# Interface mutations in a nanobody designed against a DUF4176 domain-containing protein

Target, a DUF4176 domain-containing protein from *Bombilactobacillus thymidiniphilus*: MNDTILPIGSIVTLQQSTAVPVMIINRTPLYYEKDKCLGYVDYSSVLYPEGLDGDGQELYYFNQEDIADILFLGYRDAEELEFENNYDDIKATFKYPKLTIPVADSDTNPEN

Starting nanobody (VHH, 112 residues): EVQLVESGGGLVQAGGSLRLSCVASGITIRYHSMAWYRQPPGNERDWVATIEGGLTYYADSVKGRFTVSRDNAKNTLYLQMNSLEPEDTATYYCWDFFFDIWGQGTLVTVSS

Folding the sequences together gives this model.
Amino acid sequence: MNDTILPIGSIVTLQQSTAVPVMIINRTPLYYEKDKCLGYVDYSSVLYPEGLDGDGQELYYFNQEDIADILFLGYRDAEELEFENNYDDIKATFKYPKLTIPVADSDTNPEN
Amino acid sequence: EVQLVESGGGLVQAGGSLRLSCVASGITIRYHSMAWYRQPPGNERDWVATIEGGLTYYADSVKGRFTVSRDNAKNTLYLQMNSLEPEDTATYYCWDFFFDIWGQGTLVTVSS
């Protein structure tokens, strides 16, 4: 079990859907409803290898505990490693909750 | 001694533009989820825009007119505000989600 936040560009499979890998594009995305921040999750991603569609609207959100397999680990420079090494300590101080996946009525839920 | 300091506010005519800056010290903002909020006179703080890595999100009231960006080399967050309306009159605050810290604000007044 890897508890370290993964770098952008990592490709993973998810426990609730192992057929379609995703590529991580951001860490600590915030979730808003009606302009209010409700919390965060660990990752936002796109489908691999499709990437963003023409509208850039299909993002898939998940947490570290939702990962089944890591297929590819993204590039890390020194600043990325520092961020990763400090992330758990910083996360412990967040004032907003980590949201669980799936988020109800997500527009980006591909598993109907 | 962590600080966020906003600047660039002032008086501007409707239809005009301003660029706000938020300079961070004591933290490196490169990987942080951050946002701009505004507080109109006599009202609560309202969310304006969020930046997460390279992704940006906007409140409906500013979408298409405002652009949030980040210069990691200068450790500075920006808000470009175009097509300003009297409704945009507010004190604008920069916010860092990771540490839940706010700047002191910069006043923007849009005259009709």

The site centres on target residues Asn26 to Tyr32, which offer backbone hydrogen-bonding groups and the nonpolar side chain of Leu30. The binder's CDR3 covers a largely hydrophobic surface: its Trp95 and Phe97 lie against target Leu30 and Tyr96, its Phe98 sits among target Thr28, Phe83, Ile90 and Phe94, and its Asp100 forms a salt bridge with target Lys95. In CDR1, Arg30 pairs with target Glu79, Tyr31 meets the target helix bearing Phe83, and Ser33 hydrogen-bonds to the backbone of target Thr28. Binder Glu52 reaches target Asn26, Pro29 and Leu30, while binder Trp47 and Thr50 contact target Tyr32.

All structures and binding effects described here are computed, and experiments could show something different. Residues are numbered sequentially along each chain, not by an antibody convention. Each trial is compared with the parent sequence, the best design up to that point.

## Trial 1: L55P+F99M

With L55P+F99M, computed binding goes down sharply. Both original residues are peripheral: binder Leu55 in CDR2 grazes target Ile25, Ser44 and Leu59, and binder Phe99 in CDR3 grazes target Ile90. The variant has no reliable placement on the target, which such light contacts do not explain. Proline may distort the CDR2 backbone, but its effect cannot be separated from that of the methionine.

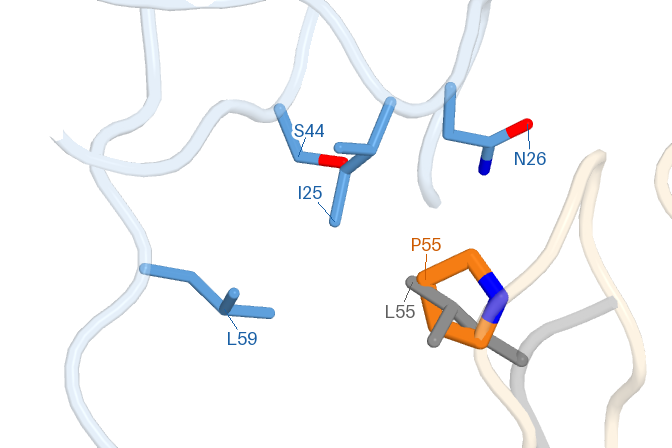
L55P beside target Ile25, Asn26, Ser44 and Leu59, with the old side chain in gray, the new one in orange and target residues in blue. Throughout, dashed lines are the polar contacts of just the one model drawn; the discussion ignores those that don't recur across predictions.

## Trial 2: G53S+F97Q

G53S+F97Q is predicted to impair binding severely. Binder Gly53 only brushes target Asn26, whereas binder Phe97 nestles among target Thr28, Leu30, Tyr40, Phe94 and Tyr96. No dependable complex emerges for the variant. A polar amide is plausibly a poor substitute for a ring in these largely nonpolar surroundings.

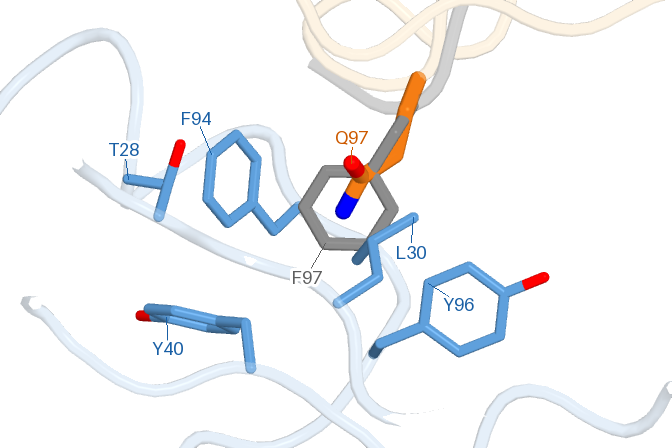
F97Q among target Thr28, Leu30, Tyr40, Phe94 and Tyr96.

## Trial 3: L55N+F98Y+F99Y

The modelled interface deteriorates greatly with L55N+F98Y+F99Y. Of the three binder residues, only Phe98 is closely engaged, against target Thr28, Phe83, Ile90 and Phe94. Each mutation adds a polar group, but the variant's position on the target is uncertain, so the contacts cannot identify a cause.

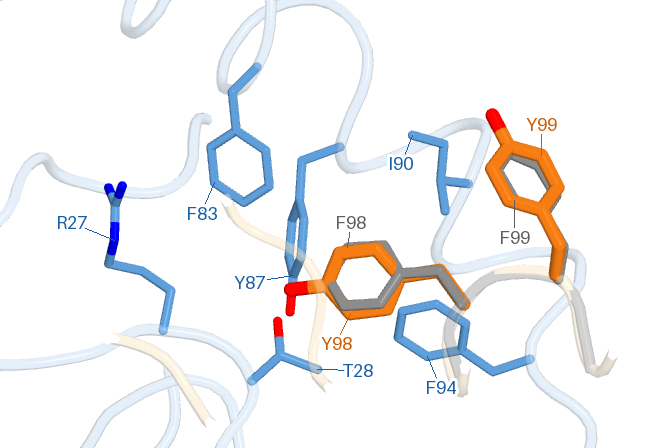
F98Y+F99Y, overlaid on the parent pose, near target Thr28, Phe83, Tyr87, Ile90 and Phe94.

## Trial 4: A59F+F97W+F98I

The A59F+F97W+F98I variant is predicted to bind far worse, and no clear binding mode emerges. Binder Ala59 lies at the fringe, near target Asp35, while binder Phe97 and Phe98 both meet target Thr28 and Phe94. Enlarging one ring and replacing its neighbour with a branched chain may spoil the fit even though both remain hydrophobic.

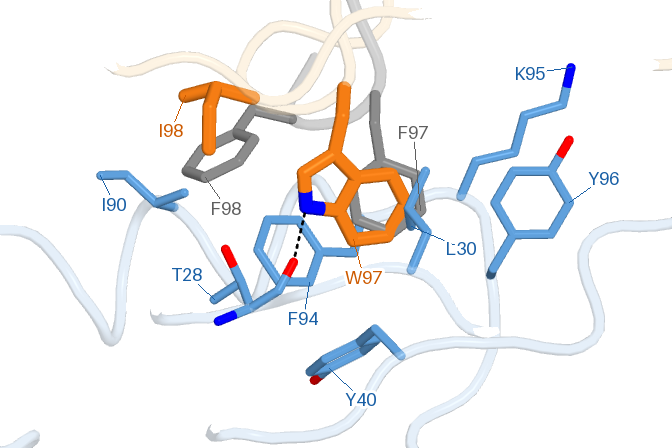
F97W+F98I with target Thr28, Leu30, Tyr40, Ile90, Phe94 and Tyr96.

## Trial 5: S33F+F98L

S33F+F98L sends computed binding steeply down. Binder Ser33 hydrogen-bonds to the backbone of target Thr28 and rests against target Leu30. Phenylalanine has no hydroxyl and may crowd that spot, while leucine at binder position 98 offers less surface than the ring it replaces. Both explanations are inferences, since the variant has no well-defined pose.

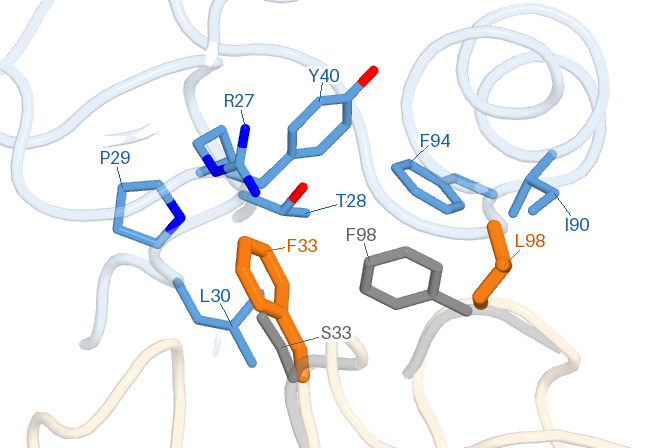
S33F+F98L, overlaid on the parent pose, near target Thr28, Pro29, Leu30, Ile90 and Phe94.

## Trial 6: E52W+F97T

E52W+F97T is predicted to impair binding greatly. Binder Glu52 hydrogen-bonds to the backbone of target Leu30 and, through its own backbone, to target Asn26. The new contacts cannot be assigned, but tryptophan may be too bulky here, and threonine probably fills little of the space that binder Phe97 occupies. The starting design remains the parent sequence.

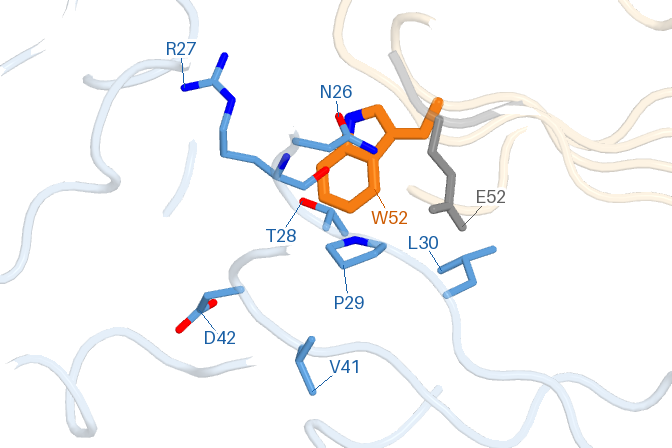
E52W, overlaid on the parent pose, beside target Asn26 to Leu30, Val41 and Asp42.

## Trial 7: E52P+F98Y

The modelled interface improves greatly with E52P+F98Y, and this variant becomes the parent sequence. Binder Tyr98 keeps the ring contacts with target Thr28, Phe83, Ile90 and Phe94 and adds a hydrogen bond to that threonine. Binder Pro52 gives up the glutamate's hydrogen bonds and simply leans on target Asn26.

Tyrosine seems suited to a hydrophobic patch with a polar rim, while proline may stiffen CDR2 or avoid the cost of burying a charge. Neither mutation is tested alone, and trial 3 shows that F98Y does not guarantee a gain.

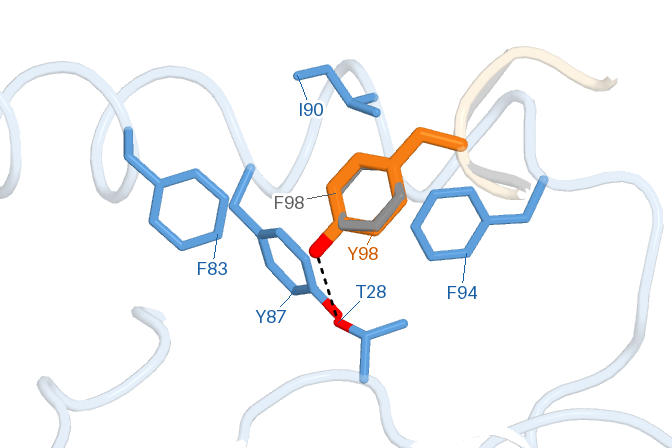
F98Y among target Thr28, Phe83, Tyr87, Ile90 and Phe94.

## Trial 8: Y31L+D100N

Computed binding goes down with Y31L+D100N. Binder Leu31 still meets target Phe83, and binder Asn100 still meets target Lys95. New contacts even appear, including a hydrogen bond from the backbone of binder Tyr98 to target Thr93, so the contacts do not account for the decline. Losing an aromatic ring, or a negative charge near the lysine, may contribute.

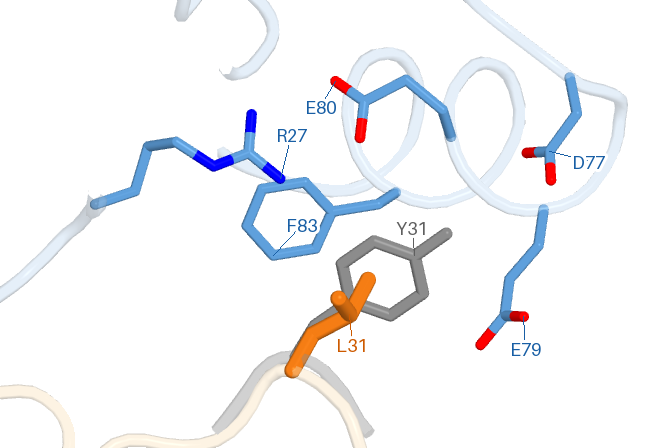
Y31L beside target Arg27, Asp77, Glu79, Glu80 and Phe83.

## Trial 9: A59Y+Y98L

The nanobody carrying A59Y+Y98L is predicted to bind much worse. Binder Tyr59 gains close contact and a hydrogen bond with target Asp35, which alanine hardly reaches. Binder Leu98, however, retains only target Ile90 and Phe94, losing target Phe83 and Thr28 along with the hydrogen bond. The central loss probably outweighs the peripheral gain.

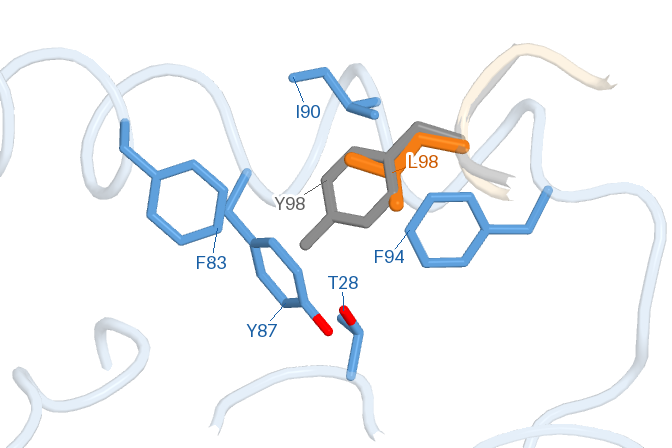
Y98L with target Thr28, Phe83, Tyr87, Ile90 and Phe94.

## Trial 10: R30S+G54I+D100E

With R30S+G54I+D100E, the modelled interface deteriorates severely, leaving no trustworthy pose. Serine cannot reproduce the salt bridge from binder Arg30 to target Glu79. Isoleucine adds bulk where binder Gly54 skims target Leu59, and glutamate lengthens the acidic side chain beside target Lys95. Any of these could contribute.

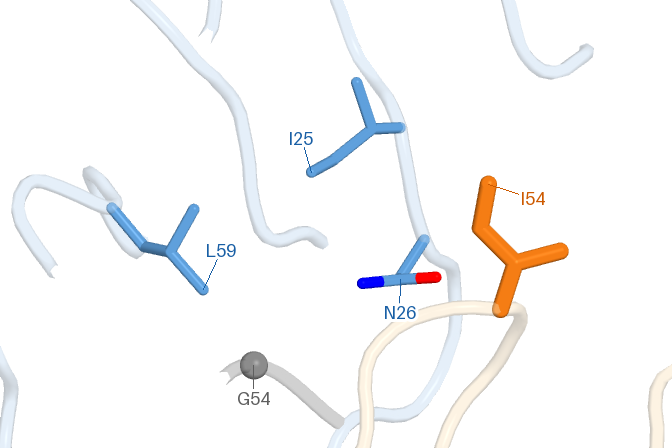
G54I, overlaid on the parent pose, near target Ile25, Asn26 and Leu59.

## Trial 11: S33G+G53Y+F99Y

S33G+G53Y+F99Y is predicted to impair binding strongly, and the variant cannot be placed with any certainty. Glycine removes the side chain of binder Ser33, which engages the backbone of target Thr28. Tyrosine at binder position 53 may crowd target Asn26 or strain CDR2, while F99Y alters a marginal contact with target Ile90.

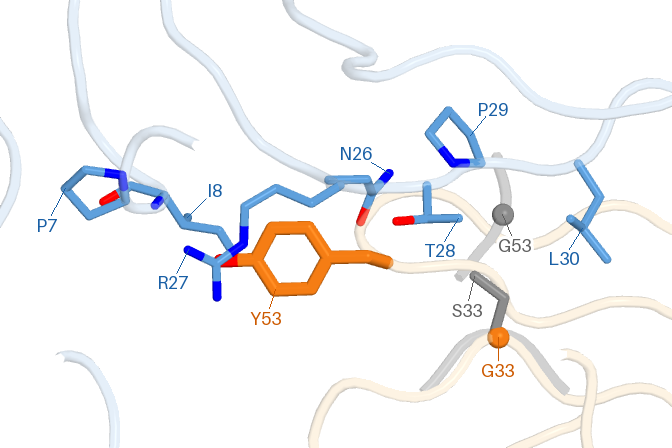
S33G+G53Y, overlaid on the parent pose, with target Pro7, Ile8 and Asn26 to Leu30.

## Trial 12: Y31M+F97G

Computed binding goes far down with Y31M+F97G, and the bound arrangement is unresolved. Methionine replaces the binder ring next to target Phe83, and glycine deletes the one that contacts target Leu30, Tyr40, Phe94 and Tyr96. Emptying this hydrophobic site is a likely cost, consistent with the other variants at binder position 97.

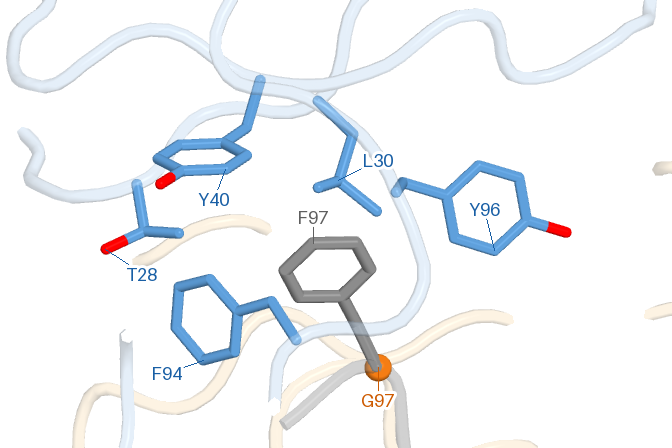
F97G, overlaid on the parent pose, among target Thr28, Leu30, Tyr40, Phe94 and Tyr96.

## Trial 13: Y31M+D100W

The Y31M+D100W variant is predicted to bind far worse and lacks a settled pose. Tryptophan puts a large neutral ring where binder Asp100 complements the charge of target Lys95. Because Y31M also occurs in trial 12, a flexible methionine beside target Phe83 may contribute to both outcomes.

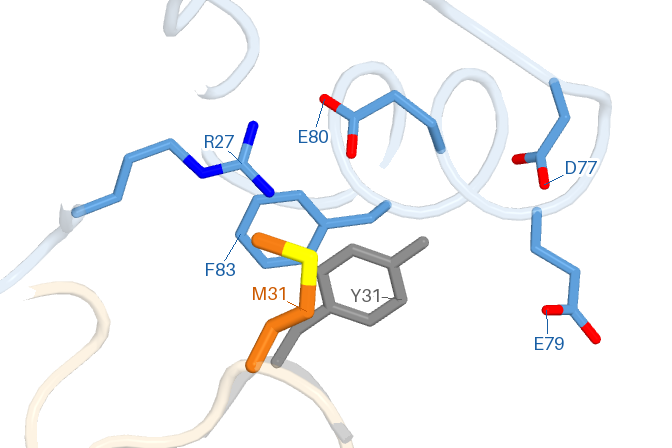
Y31M, overlaid on the parent pose, near target Arg27, Glu79, Glu80 and Phe83.

## Trial 14: L55N+Y57T+F99Y

L55N+Y57T+F99Y is predicted to improve binding, and all three mutations enter the parent sequence. Binder Tyr99 now rests against target Ile90, which phenylalanine only grazes. Binder positions 55 and 57 make no persistent target contact before or after, so any effect of theirs is presumably indirect.

This design contains every mutation from trial 3 and differs from that variant only by E52P+Y57T. The same substitutions can therefore fare very differently depending on the rest of CDR2.

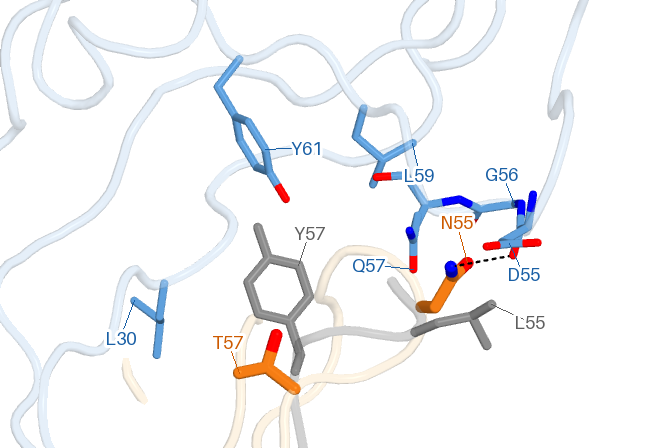
L55N+Y57T with target Leu30, Asp55, Gln57, Leu59 and Tyr61.

## Trial 15: W95F+Y99Q

The modelled interface deteriorates sharply with W95F+Y99Q. Binder Phe95 does not maintain the tryptophan's contacts with target Leu30 and Tyr96, and binder Gln99 loses target Ile90. The hydrogen bond from binder Tyr37 to target Tyr32 also disappears. New polar contacts, including a salt bridge from binder Arg30 to target Asp77, apparently cannot make up for the lost hydrophobic packing.

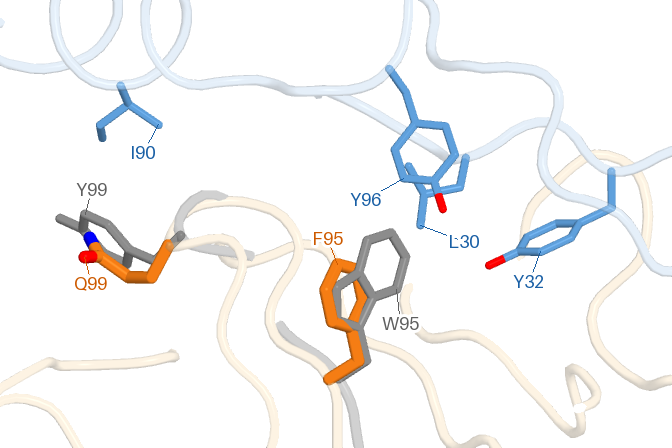
W95F+Y99Q beside target Leu30, Tyr32, Ile90 and Tyr96.

## Trial 16: Y31N+N55K

Computed binding goes up with Y31N+N55K, which is carried forward into the parent sequence. Binder Asn31 gives up the tyrosine's contacts with target Glu79 and Glu80, but stays against target Phe83 and hydrogen-bonds to target Arg27. Binder Lys55, at a previously unengaged position, lies along target Tyr61 and hydrogen-bonds to it through the lysine backbone.

Elsewhere, binder Arg30 gains a salt bridge with target Asp77, binder Pro52 reaches target Pro29, and binder Thr56 meets target Tyr31. Both loops may be seating more closely, though the share of each mutation is unknown.

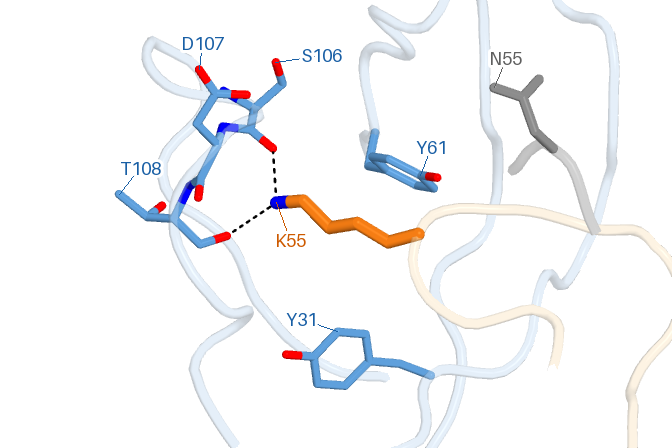
N55K, with the earlier binder overlaid on the new pose, near target Tyr31, Tyr61 and Ser106 to Thr108.

## Trial 17: N31V+Y98G

N31V+Y98G is predicted to impair binding severely, and no credible complex results. The valine side chain cannot hydrogen-bond to target Arg27 as asparagine can. Glycine at binder position 98 removes the ring spanning target Thr28, Phe83, Ile90 and Phe94, and may also loosen CDR3.

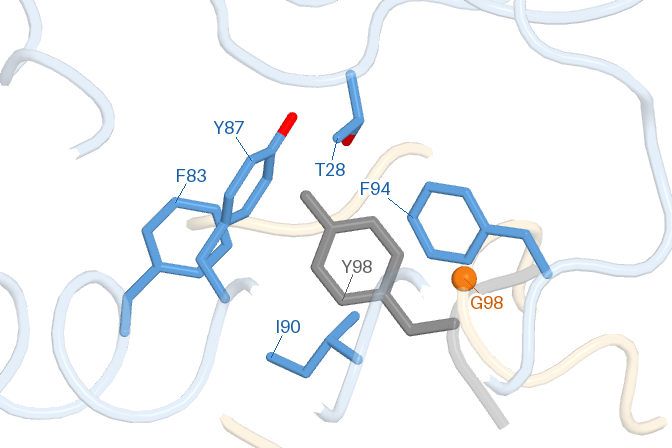
Y98G among target Thr28, Phe83, Tyr87, Ile90 and Phe94.

## Trial 18: K55E+Y98Q

With K55E+Y98Q, the nanobody is predicted to bind worse. Binder Glu55 keeps the backbone hydrogen bond to target Tyr61 but no longer lies against that residue. Binder Gln98 still hydrogen-bonds to target Thr28 and touches target Ile90 and Phe94, yet loses target Phe83. Binder Arg30 and Asp100 also lose packing with target Glu79 and Lys95, respectively. Preserving hydrogen bonds appears insufficient when the surrounding fit loosens.

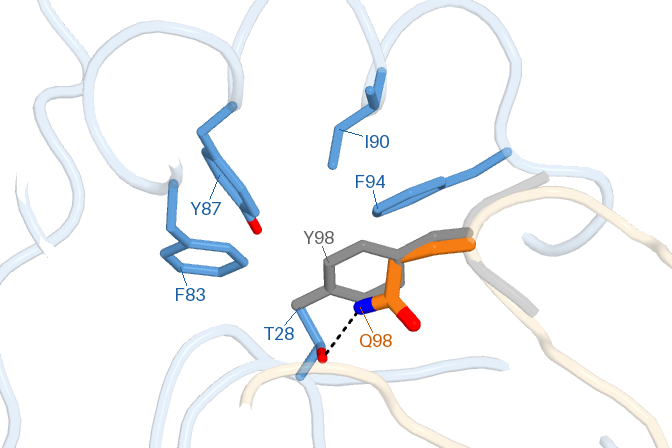
Y98Q beside target Thr28, Phe83, Tyr87, Ile90 and Phe94.

## Trial 19: T56V+D100L

T56V+D100L brings computed binding sharply down. Binder Thr56 contacts target Tyr31 and Tyr32 and hydrogen-bonds to the latter's backbone, while binder Asp100 forms a salt bridge with target Lys95. The variant's own contacts are uncertain, but both replacements keep roughly the same size while removing polarity, which suggests that at least one of these polar interactions matters.

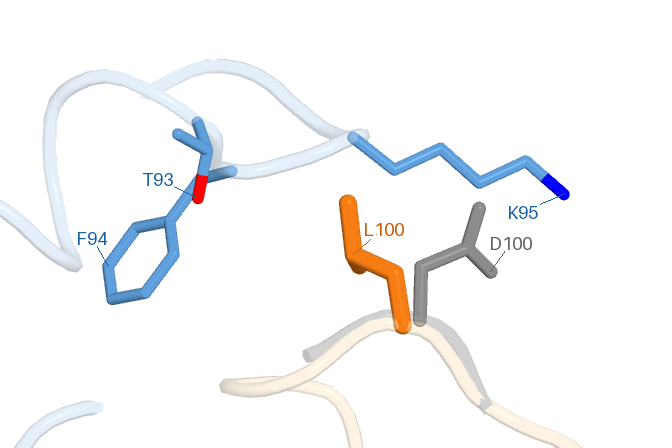
D100L, overlaid on the parent pose, near target Thr93, Phe94 and Lys95.

## Y31N+E52P+L55K+Y57T+F98Y+F99Y

The best design overall is the one from trial 16. It combines the mutations retained in trials 7, 14 and 16, has a well-defined modelled interface, and is predicted to bind far better than the starting nanobody.

Final sequence: EVQLVESGGGLVQAGGSLRLSCVASGITIRNHSMAWYRQPPGNERDWVATIPGGKTTYADSVKGRFTVSRDNAKNTLYLQMNSLEPEDTATYYCWDFYYDIWGQGTLVTVSS

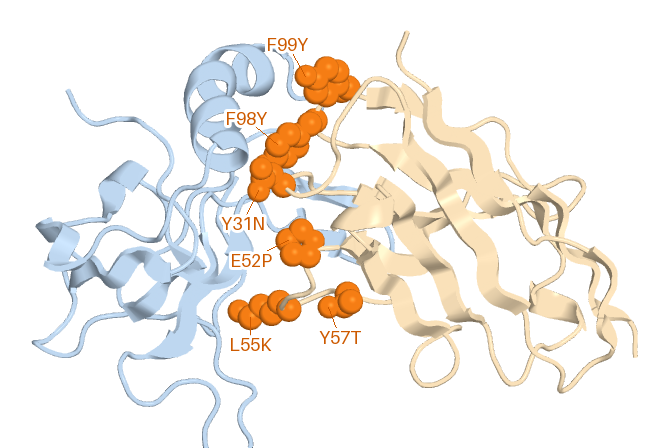
The whole final complex, with the target in pale blue, the binder in pale orange and side chains that differ from the start as orange spheres.

## What the predictions favor at this site

The predictions favor an aromatic CDR3 over the target's hydrophobic surface. Binder Trp95 and Phe97 together cover target Leu30, Tyr40, Phe94 and Tyr96, and binder Tyr99 adds contact with target Ile90. Tyrosine at binder position 98 both reaches target Phe83 and hydrogen-bonds to target Thr28, a combination that neither leucine nor glutamine reproduces.

Around this core, they favor complementary charges and compact polar side chains. Binder Arg30 faces target Asp77 and Glu79, and binder Asp100 faces target Lys95. Binder Asn31, Ser33 and Thr56 hydrogen-bond to target Arg27, Thr28 and Tyr32, respectively. The preferred CDR2 has Pro52 against target Asn26 and Pro29, and Lys55 along target Tyr61, while binder framework residues Tyr37 and Trp47 engage target Tyr32.

The predictions disfavor shrinking the CDR3 aromatics, replacing binder Phe97 even with tryptophan, adding bulk at binder positions 33 and 52 to 54, and removing the flanking charges. New peripheral contacts do not appear to repay lost central packing. Because every trial combines mutations, these preferences are inferred from combinations and may shift with the surrounding sequence.